Engineer: The target is large ribosomal subunit protein uL18 from Mycoplasmatota: MAKLSRNQARKAKNLKIRTKITGTAERPRLSVFRSHMNFSAQLIDDSKSITIVGITTAKKGSKEYHGNIKSAHELGLKFAKMIKEKNVSKIVFDRSGYLYHGRVKAFAEALRSEGIEF

The starting nanobody is: QVQLQESGGGLVQAGGSLRLSCAASGHTISDYTMGWFRQAPGKEREFVGAINTRWRATSYADSVKDRFTISRDNAKNTVYLEMNNLKPEDTAVYYCAAADVSLFGATGPSFYDYWGQGTQVTVSS

Predicted structure:
């Protein structure tokens, strides 16, 4: 067995699945993406592989800078309203490999200030 | 600012089909999330569905899922609502609306900045 056997590959996959963050329709996964200029978020029902709602600071053709804490916070306030309109109050926050500070923290705290639980 | 005009409303029997059009002018629909709302007498405007080019996705209210389809024709700068298997409960004034393309899935009317005049759809038994 030069590489993982079928059984070893299956066990490794199952272990990764158990450690991965997953969302449901009842408690969806909130995923973030951060670039130098912009910040984005999606609320995802992993059971159906669909995006429930999404938001971004990026605009077509714009080079306007939104890579700051203020922009992330404002985005979080608006996104919280969108989430509540979907009758969702609890989420699983997926930092998407980012550290919990700066823009990610500001976004998350804006959500909490609007009553989103995670 | 984008201007929106709905058309295609009318009277249709239950079980029937109808296609509404929303012609946009002033700006391209690709810069917006384009939504459909409806308002029955004595009720608030309710979300029907939306289409967004940024996310390349559509979203629908549960009450119309699998019966209604939103599509677009960028060359005509027009969004369509194909309504199938219509029910008397679908009777309402239907509105086309536009929101910033950066939003997807928003169902509240307050997220939509621009609105058409509405077109009446009446579904008889």
């Amino acid at each position: 067995m030069a590489k993982l056997s079928r059984n070893q590959a299956r066990k490794a996959k199952n272990l990764k699945i158990r450690t991965k963050i997953t969302g449901t329709a009842e408690r969806p996964r909130l995923s973030v993406f951060r670039s130098h200029m912009n910040f984005s978020a999606q609320l995802i029902d992993d059971s159906k592989s669909i995006t429930i709602v999404g938001i971004t600071t990026a605009k077509k053709g714009s080079k306007e800078y939104h890579g700051n804490i203020k922009s992330a916070h404002e985005l979080g306030l608006k996104f919280a309203k969108m989430i509540k309109e979907k009758n969702v109050s609890k989420i699983v926050f997926d930092r998407s490999g980012y550290l919990y500070h700066g823009r990610v923290k500001a976004f998350a705290e804006a959500l909490r200030s609007e009553g989103i639980e995670f | 600012q984008v201007q929106l005009q709905e058309s295609g409303g009318g009277l249709v029997q239950a079980g029937g089909s109808l296609r509404l059009s929303c012609a946009a002018s002033g700006h391209t629909i690709s810069d917006y999330t384009m939504g459909w709302f409806r308002q029955a007498p004595g009720k608030e405007r309710e979300f029907v569905g939306a289409i967004n080019t940024r996310w390349r996705a559509t979203s629908y209210a549960d009450s119309v899922k699998d019966r209604f389809t939103i599509s677009r024709d960028n060359a005509k700068n027009t969004v369509y609502l194909e309504m199938n298997n219509l029910k008397p409960e679908d009777t309402a004034v239907y509105y086309c609306a536009a929101a910033d393309v950066s939003l997807f899935g928003a169902t509240g009317p307050s997220f939509y900045d621009y609105w058409g005049q509405g077109t009446q759809v009446t579904v008889s038994s």

Analyst: All structures and outcomes here come from computational prediction, and real binding may differ.

Engineer: Numbering each chain sequentially, what do the binder substitutions S59G, F104L and F111L do?

Analyst: Framework-adjacent S59, in CDR2, grazes target K86. In CDR3, F104 lies on the target's T51–V53 strand and pairs backbones with G54, while F111 rests on helix residues K78, K81 and M82. The predicted effect is negative. No reliable pose emerges, and the three substitutions cannot be separated.

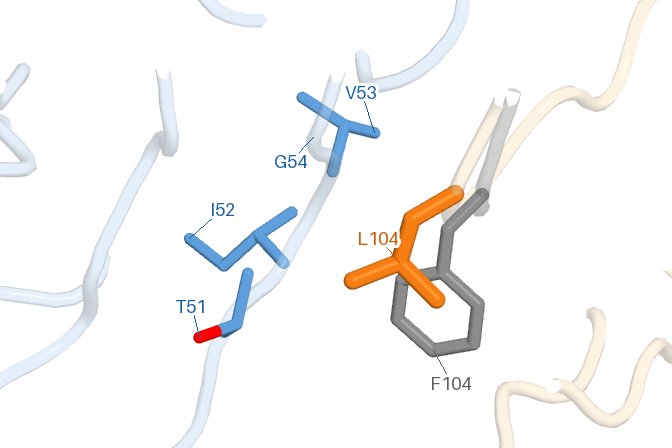
F104L beside target T51–G54, with the old side chain gray, the new one orange and target residues blue. Dashes in these pictures mark polar contacts in a single prediction; the discussion ignores those that don't recur across predictions.

Engineer: What about S102F with T107F?

Analyst: In CDR3, S102 packs and pairs backbones with target T56, and T107 leans on target K86. Predicted affinity falls. The placement is uncertain, though two added rings may crowd the loop.

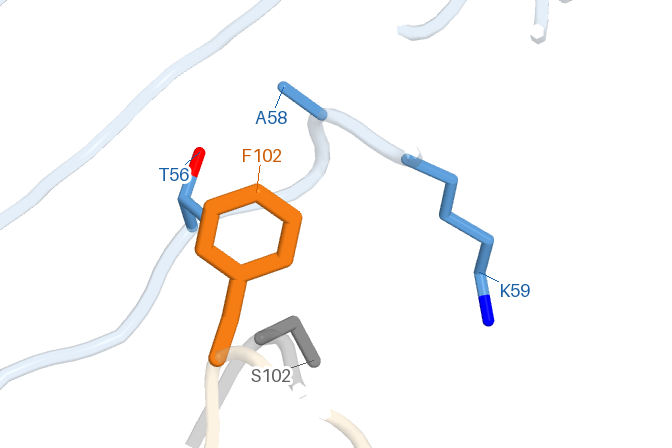
S102F overlaid on the earlier pose, near target T56, A58 and K59.

Engineer: And D31S alone?

Analyst: This CDR1 aspartate only brushes target K60. Predicted affinity is about level, with no dependable pose, so the starting design remains the incumbent.

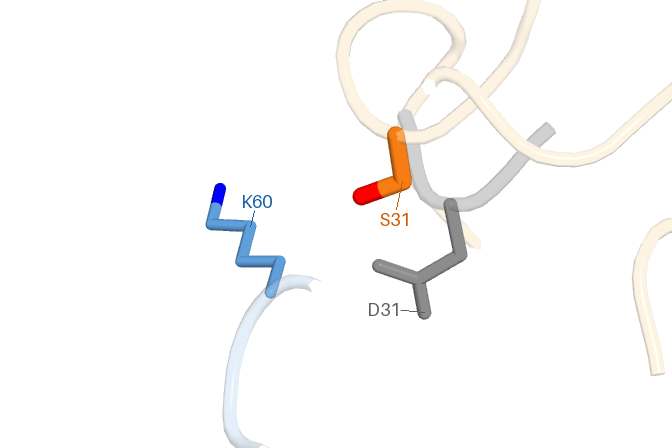
D31S near target K60.

Engineer: Suppose the step combines R54S, F104Y and F111R.

Analyst: R54 in CDR2 hydrogen-bonds to the backbone of target A58, while F104 covers the strand and F111 the helix. The predicted effect is negative. The pose is unresolved, but arginine might be unwelcome beside the helix lysines.

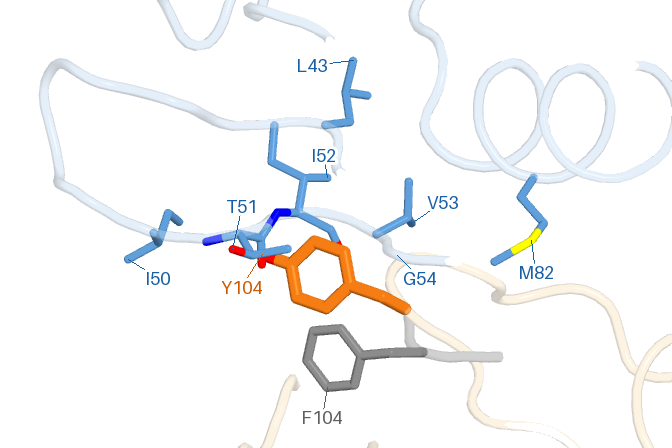
F104Y overlaid on the earlier pose, near target I50–G54 and M82.

Engineer: How about T53S with F111N?

Analyst: T53 in CDR2 has no consistent contact, and F111 sits on target K78, K81 and M82. Predicted affinity rises, making this the incumbent. S53 grazes target K60, and N111 hydrogen-bonds to E85. Binder D100, V101 and S102 gain contacts with K59, I55 and A58 respectively. Some packing on T56 and K86 goes, as does a like-charge approach of binder K65 to target K48. CDR3 may settle better, though neither substitution can take sole credit.

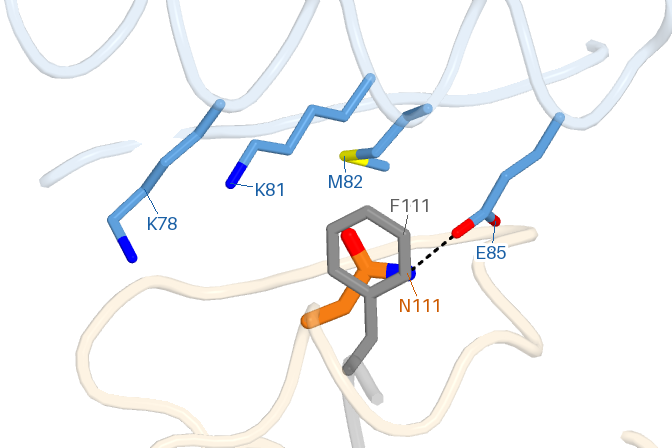
F111N among target K78, K81, M82 and E85.

Engineer: What if that position then takes N111L?

Analyst: The asparagine offers its hydrogen bond to target E85. With leucine the predicted effect is positive, and the incumbent changes again. L111 packs on K78, K81 and M82. Covering methionine and the nonpolar stems of the lysines probably outweighs an exposed hydrogen bond.

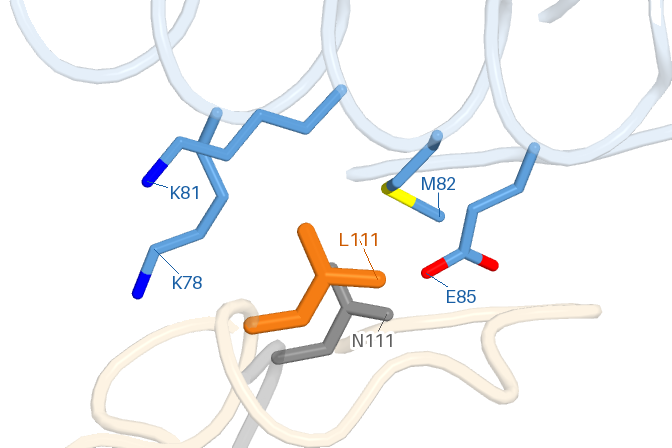
N111L among target K78, K81, M82 and E85.

Engineer: What happens with W55F and F104L?

Analyst: W55 in CDR2 lies on target G54 and I55, and F104 covers T51 through G54. Predicted affinity falls sharply, leaving no trustworthy pose. Shrinking both side chains may leave the strand poorly covered, but this step cannot say which matters.

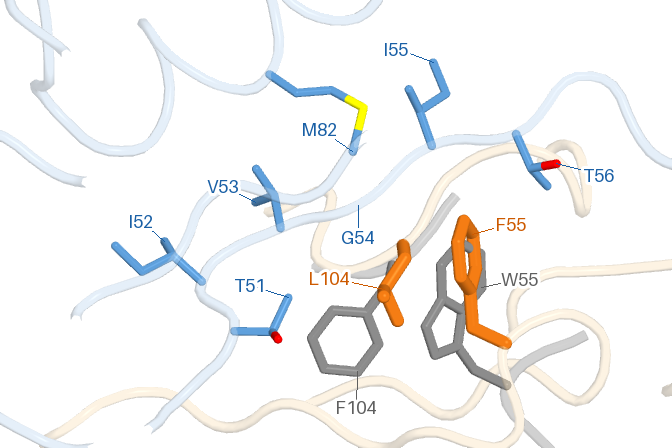
F104L and W55F along target T51–T56 and M82.

Engineer: And L103Y?

Analyst: L103 in CDR3 bridges target I55 on the strand and M82 on the helix. The predicted effect is strongly negative. Tyrosine touches the same pair, but binder V101 loses target L75, S102 loses its bond to A58, and D113 loses its salt bridge to K78. The larger ring likely pushes the loop out of place.

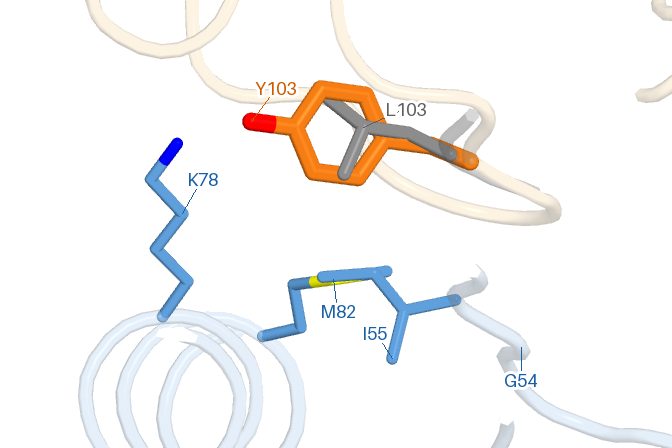
L103Y near target G54, I55, K78 and M82.

Engineer: How does D31S fare on the present incumbent?

Analyst: Here D31 packs against target K59. Predicted affinity hardly moves, and the incumbent stays. Serine makes the same contact, so the negative charge seems dispensable.

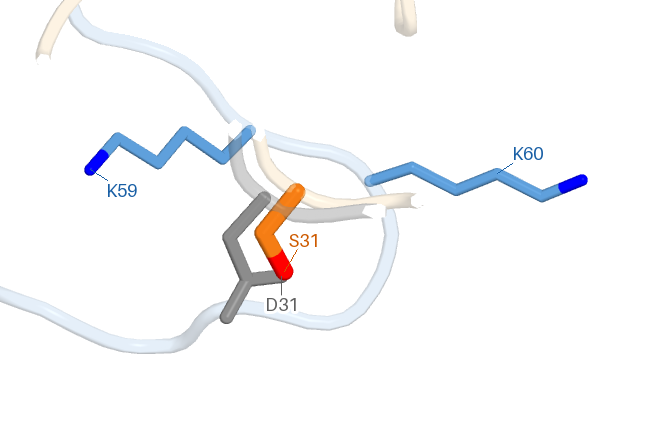
D31S near target K59 and K60.

Engineer: What does W55I do?

Analyst: The tryptophan covers target G54 and I55. Predicted affinity falls steeply. There is no convincing pose, but glycine has no side chain, so the strand there may need a broad, flat ring that isoleucine cannot supply.

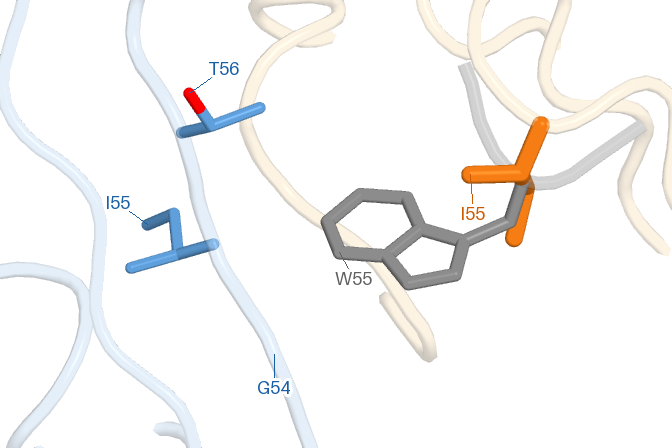
W55I overlaid on the earlier pose, near target G54, I55 and T56.

Engineer: Take D31S, F104L and T107I together.

Analyst: D31 touches target K59, F104 lies along T51–G54, and T107 hydrogen-bonds to E85 through both backbone and side chain. The predicted effect is positive, and all three carry forward. S31 just reaches K59, while L104 keeps T51 and G54, including the backbone pairing. I107 retains the backbone bond and packs on E85. That packing may help, but no substitution is isolated. Leucine at 104 is evidently tolerated, despite appearing in two losing steps.

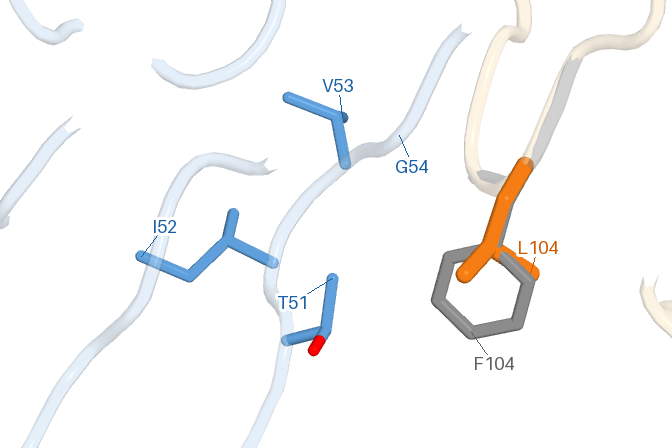
F104L along target T51–G54.

Engineer: What about S31T?

Analyst: S31 makes only glancing contact with target K59. The predicted effect is neutral, so serine stays. Threonine packs on K59 while binder W55 loses a contact with target Q42, perhaps an even trade.

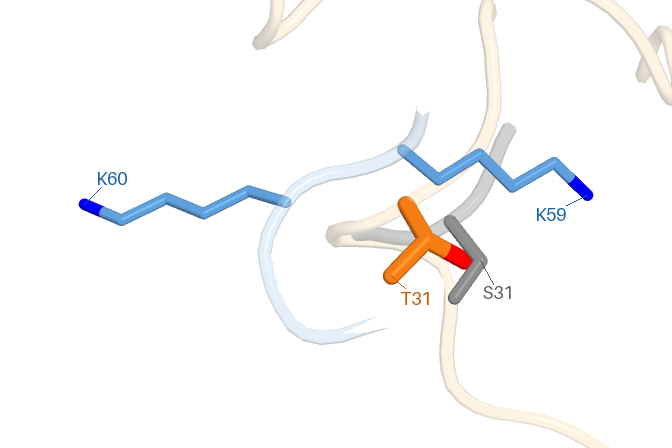
S31T near target K59 and K60.

Engineer: And I107L, G108D and L111F?

Analyst: I107 packs on target E85, and both it and G108 bond to E85 through their backbones. L111 covers K78, K81 and M82. Predicted affinity falls a long way, with no credible pose. An aspartate beside E85 could be repelled, though any of the three may contribute.

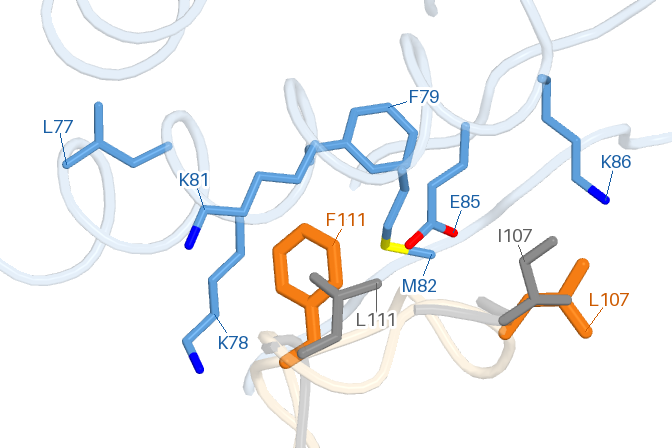
L111F and I107L overlaid on the earlier pose, near target K78, K81, M82, E85 and K86.

Engineer: What comes of S31Y with G108A?

Analyst: S31 skims target K59, and G108 has its backbone bond to E85. The predicted effect is negative. Y31 still only skims K59 and A108 keeps the bond, but binder G105 loses its backbone bond to target K86. The added methyl may distort the turn, although the tyrosine cannot be excluded.

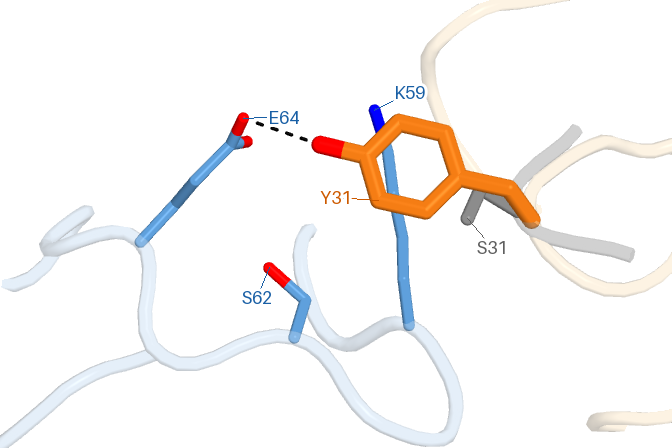
S31Y near target K59, S62 and E64.

Engineer: And S31Y paired with I107K?

Analyst: S31 sits at the edge of target K59, while I107 packs and bonds with E85. Predicted affinity falls. Y31 now packs on K59 and S62, and W55 loses target Q42. K107 keeps the backbone bond but loses the packing, and forms no salt bridge. That lost packing may matter, or the tyrosine common to both steps may be responsible.

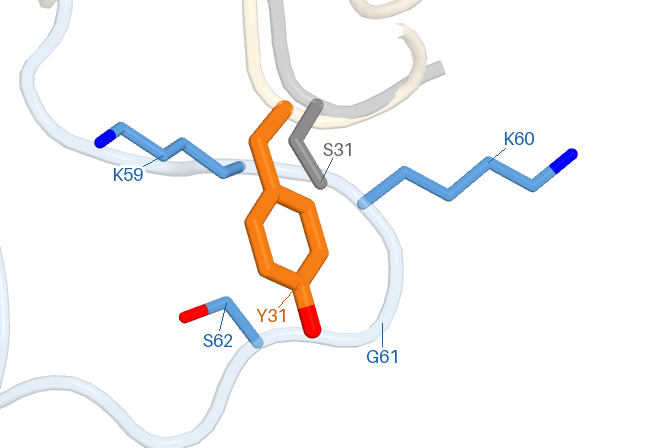
S31Y beside target K59–S62.

Engineer: What does R54Y do?

Analyst: In the incumbent, R54 only lightly touches target T56 and A58. Predicted affinity rises, and this becomes the incumbent. Y54 packs on both, probably because a ring covers these small residues better than a flexible, charged arginine. The gain comes despite W55 losing target Q42 and binder R56 approaching the like-charged K60.

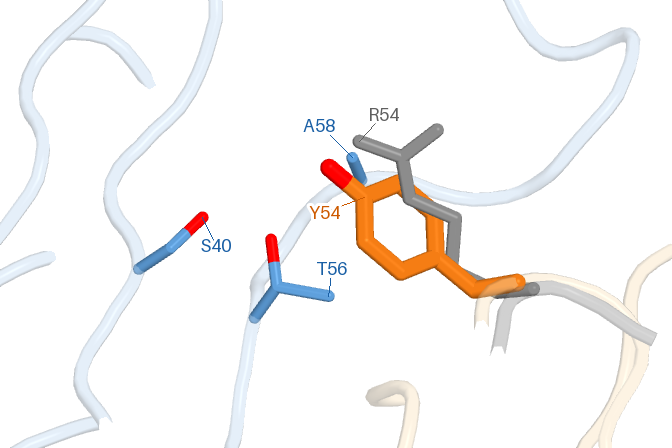
R54Y near target S40, T56 and A58.

Engineer: How about L111Y?

Analyst: The leucine rests on target K78, K81 and M82. The predicted effect is negative. Tyrosine keeps that packing, hydrogen-bonds to E85 and the backbones of K81 and M82, and W55 regains Q42. However, binder I107 and G108 lose their hold on E85, so the ring seems to displace its neighbours.

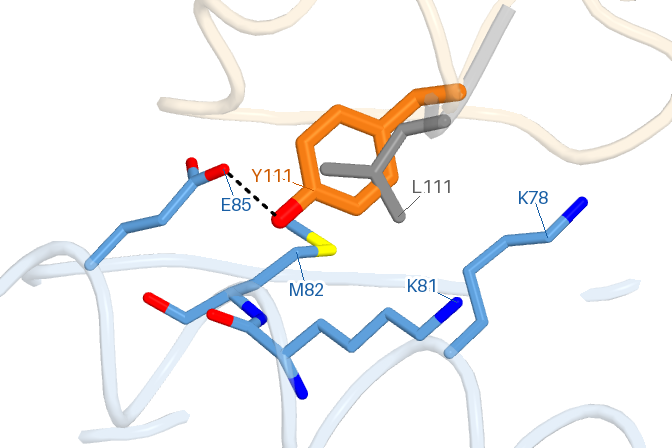
L111Y among target K78, K81, M82 and E85.

Engineer: And W55N?

Analyst: W55 now spans target G54, I55 and T56. Predicted affinity falls heavily. Asparagine makes no lasting contact, S102 loses its bond to target A58, and I107 stops packing on E85. As with isoleucine, the smaller side chain probably cannot cover the strand, and here CDR3 appears to loosen too.

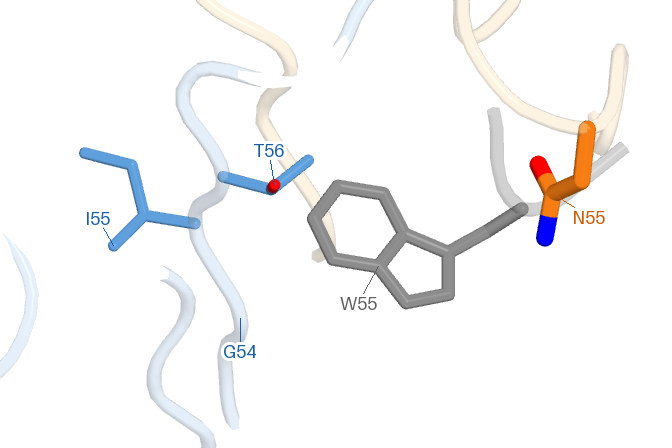
W55N near target G54, I55 and T56.

Engineer: Which design comes out best overall?

Analyst: The one carrying D31S, T53S, R54Y, F104L, T107I and F111L. Its predicted affinity is far above the start's, and its modelled interface is confident. Its sequence is: QVQLQESGGGLVQAGGSLRLSCAASGHTISSYTMGWFRQAPGKEREFVGAINSYWRATSYADSVKDRFTISRDNAKNTVYLEMNNLKPEDTAVYYCAAADVSLLGAIGPSLYDYWGQGTQVTVSS

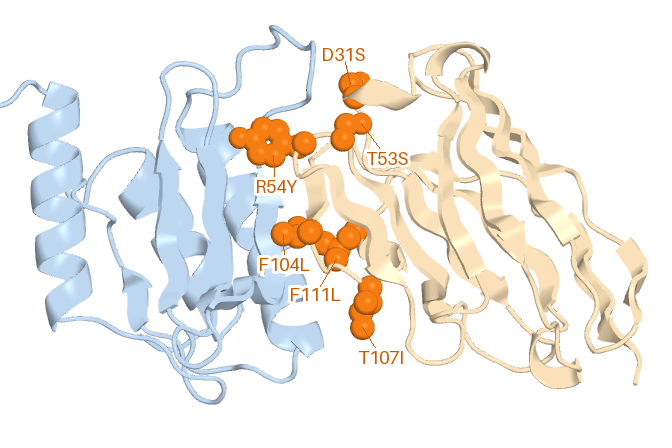
The final complex, with the target pale blue, the binder pale orange and side chains differing from the start as orange spheres.

Engineer: So what does this target want from a binder?

Analyst: The predictions favor a CDR3 that joins the target's strand to its helix. Binder S102 and L104 pair backbones with target T56 and G54, while V101, L103 and L111 provide compact nonpolar packing on I55, L75, M82 and the lysine stems. The backbones of G105, I107 and G108 hold target K86 and E85, and D113 forms a salt bridge with K78. From CDR2, the predictions favor tryptophan at 55 and tyrosine at 54, covering target G54 to T56 and A58. Position 31 accepts aspartate, serine or threonine about equally.

They disfavor shrinking W55 and putting tyrosine at 103 or 111, where extra bulk seems to cost neighbouring contacts. Replacing G108 or placing tyrosine at 31 also looks risky, though that evidence comes only from combined substitutions.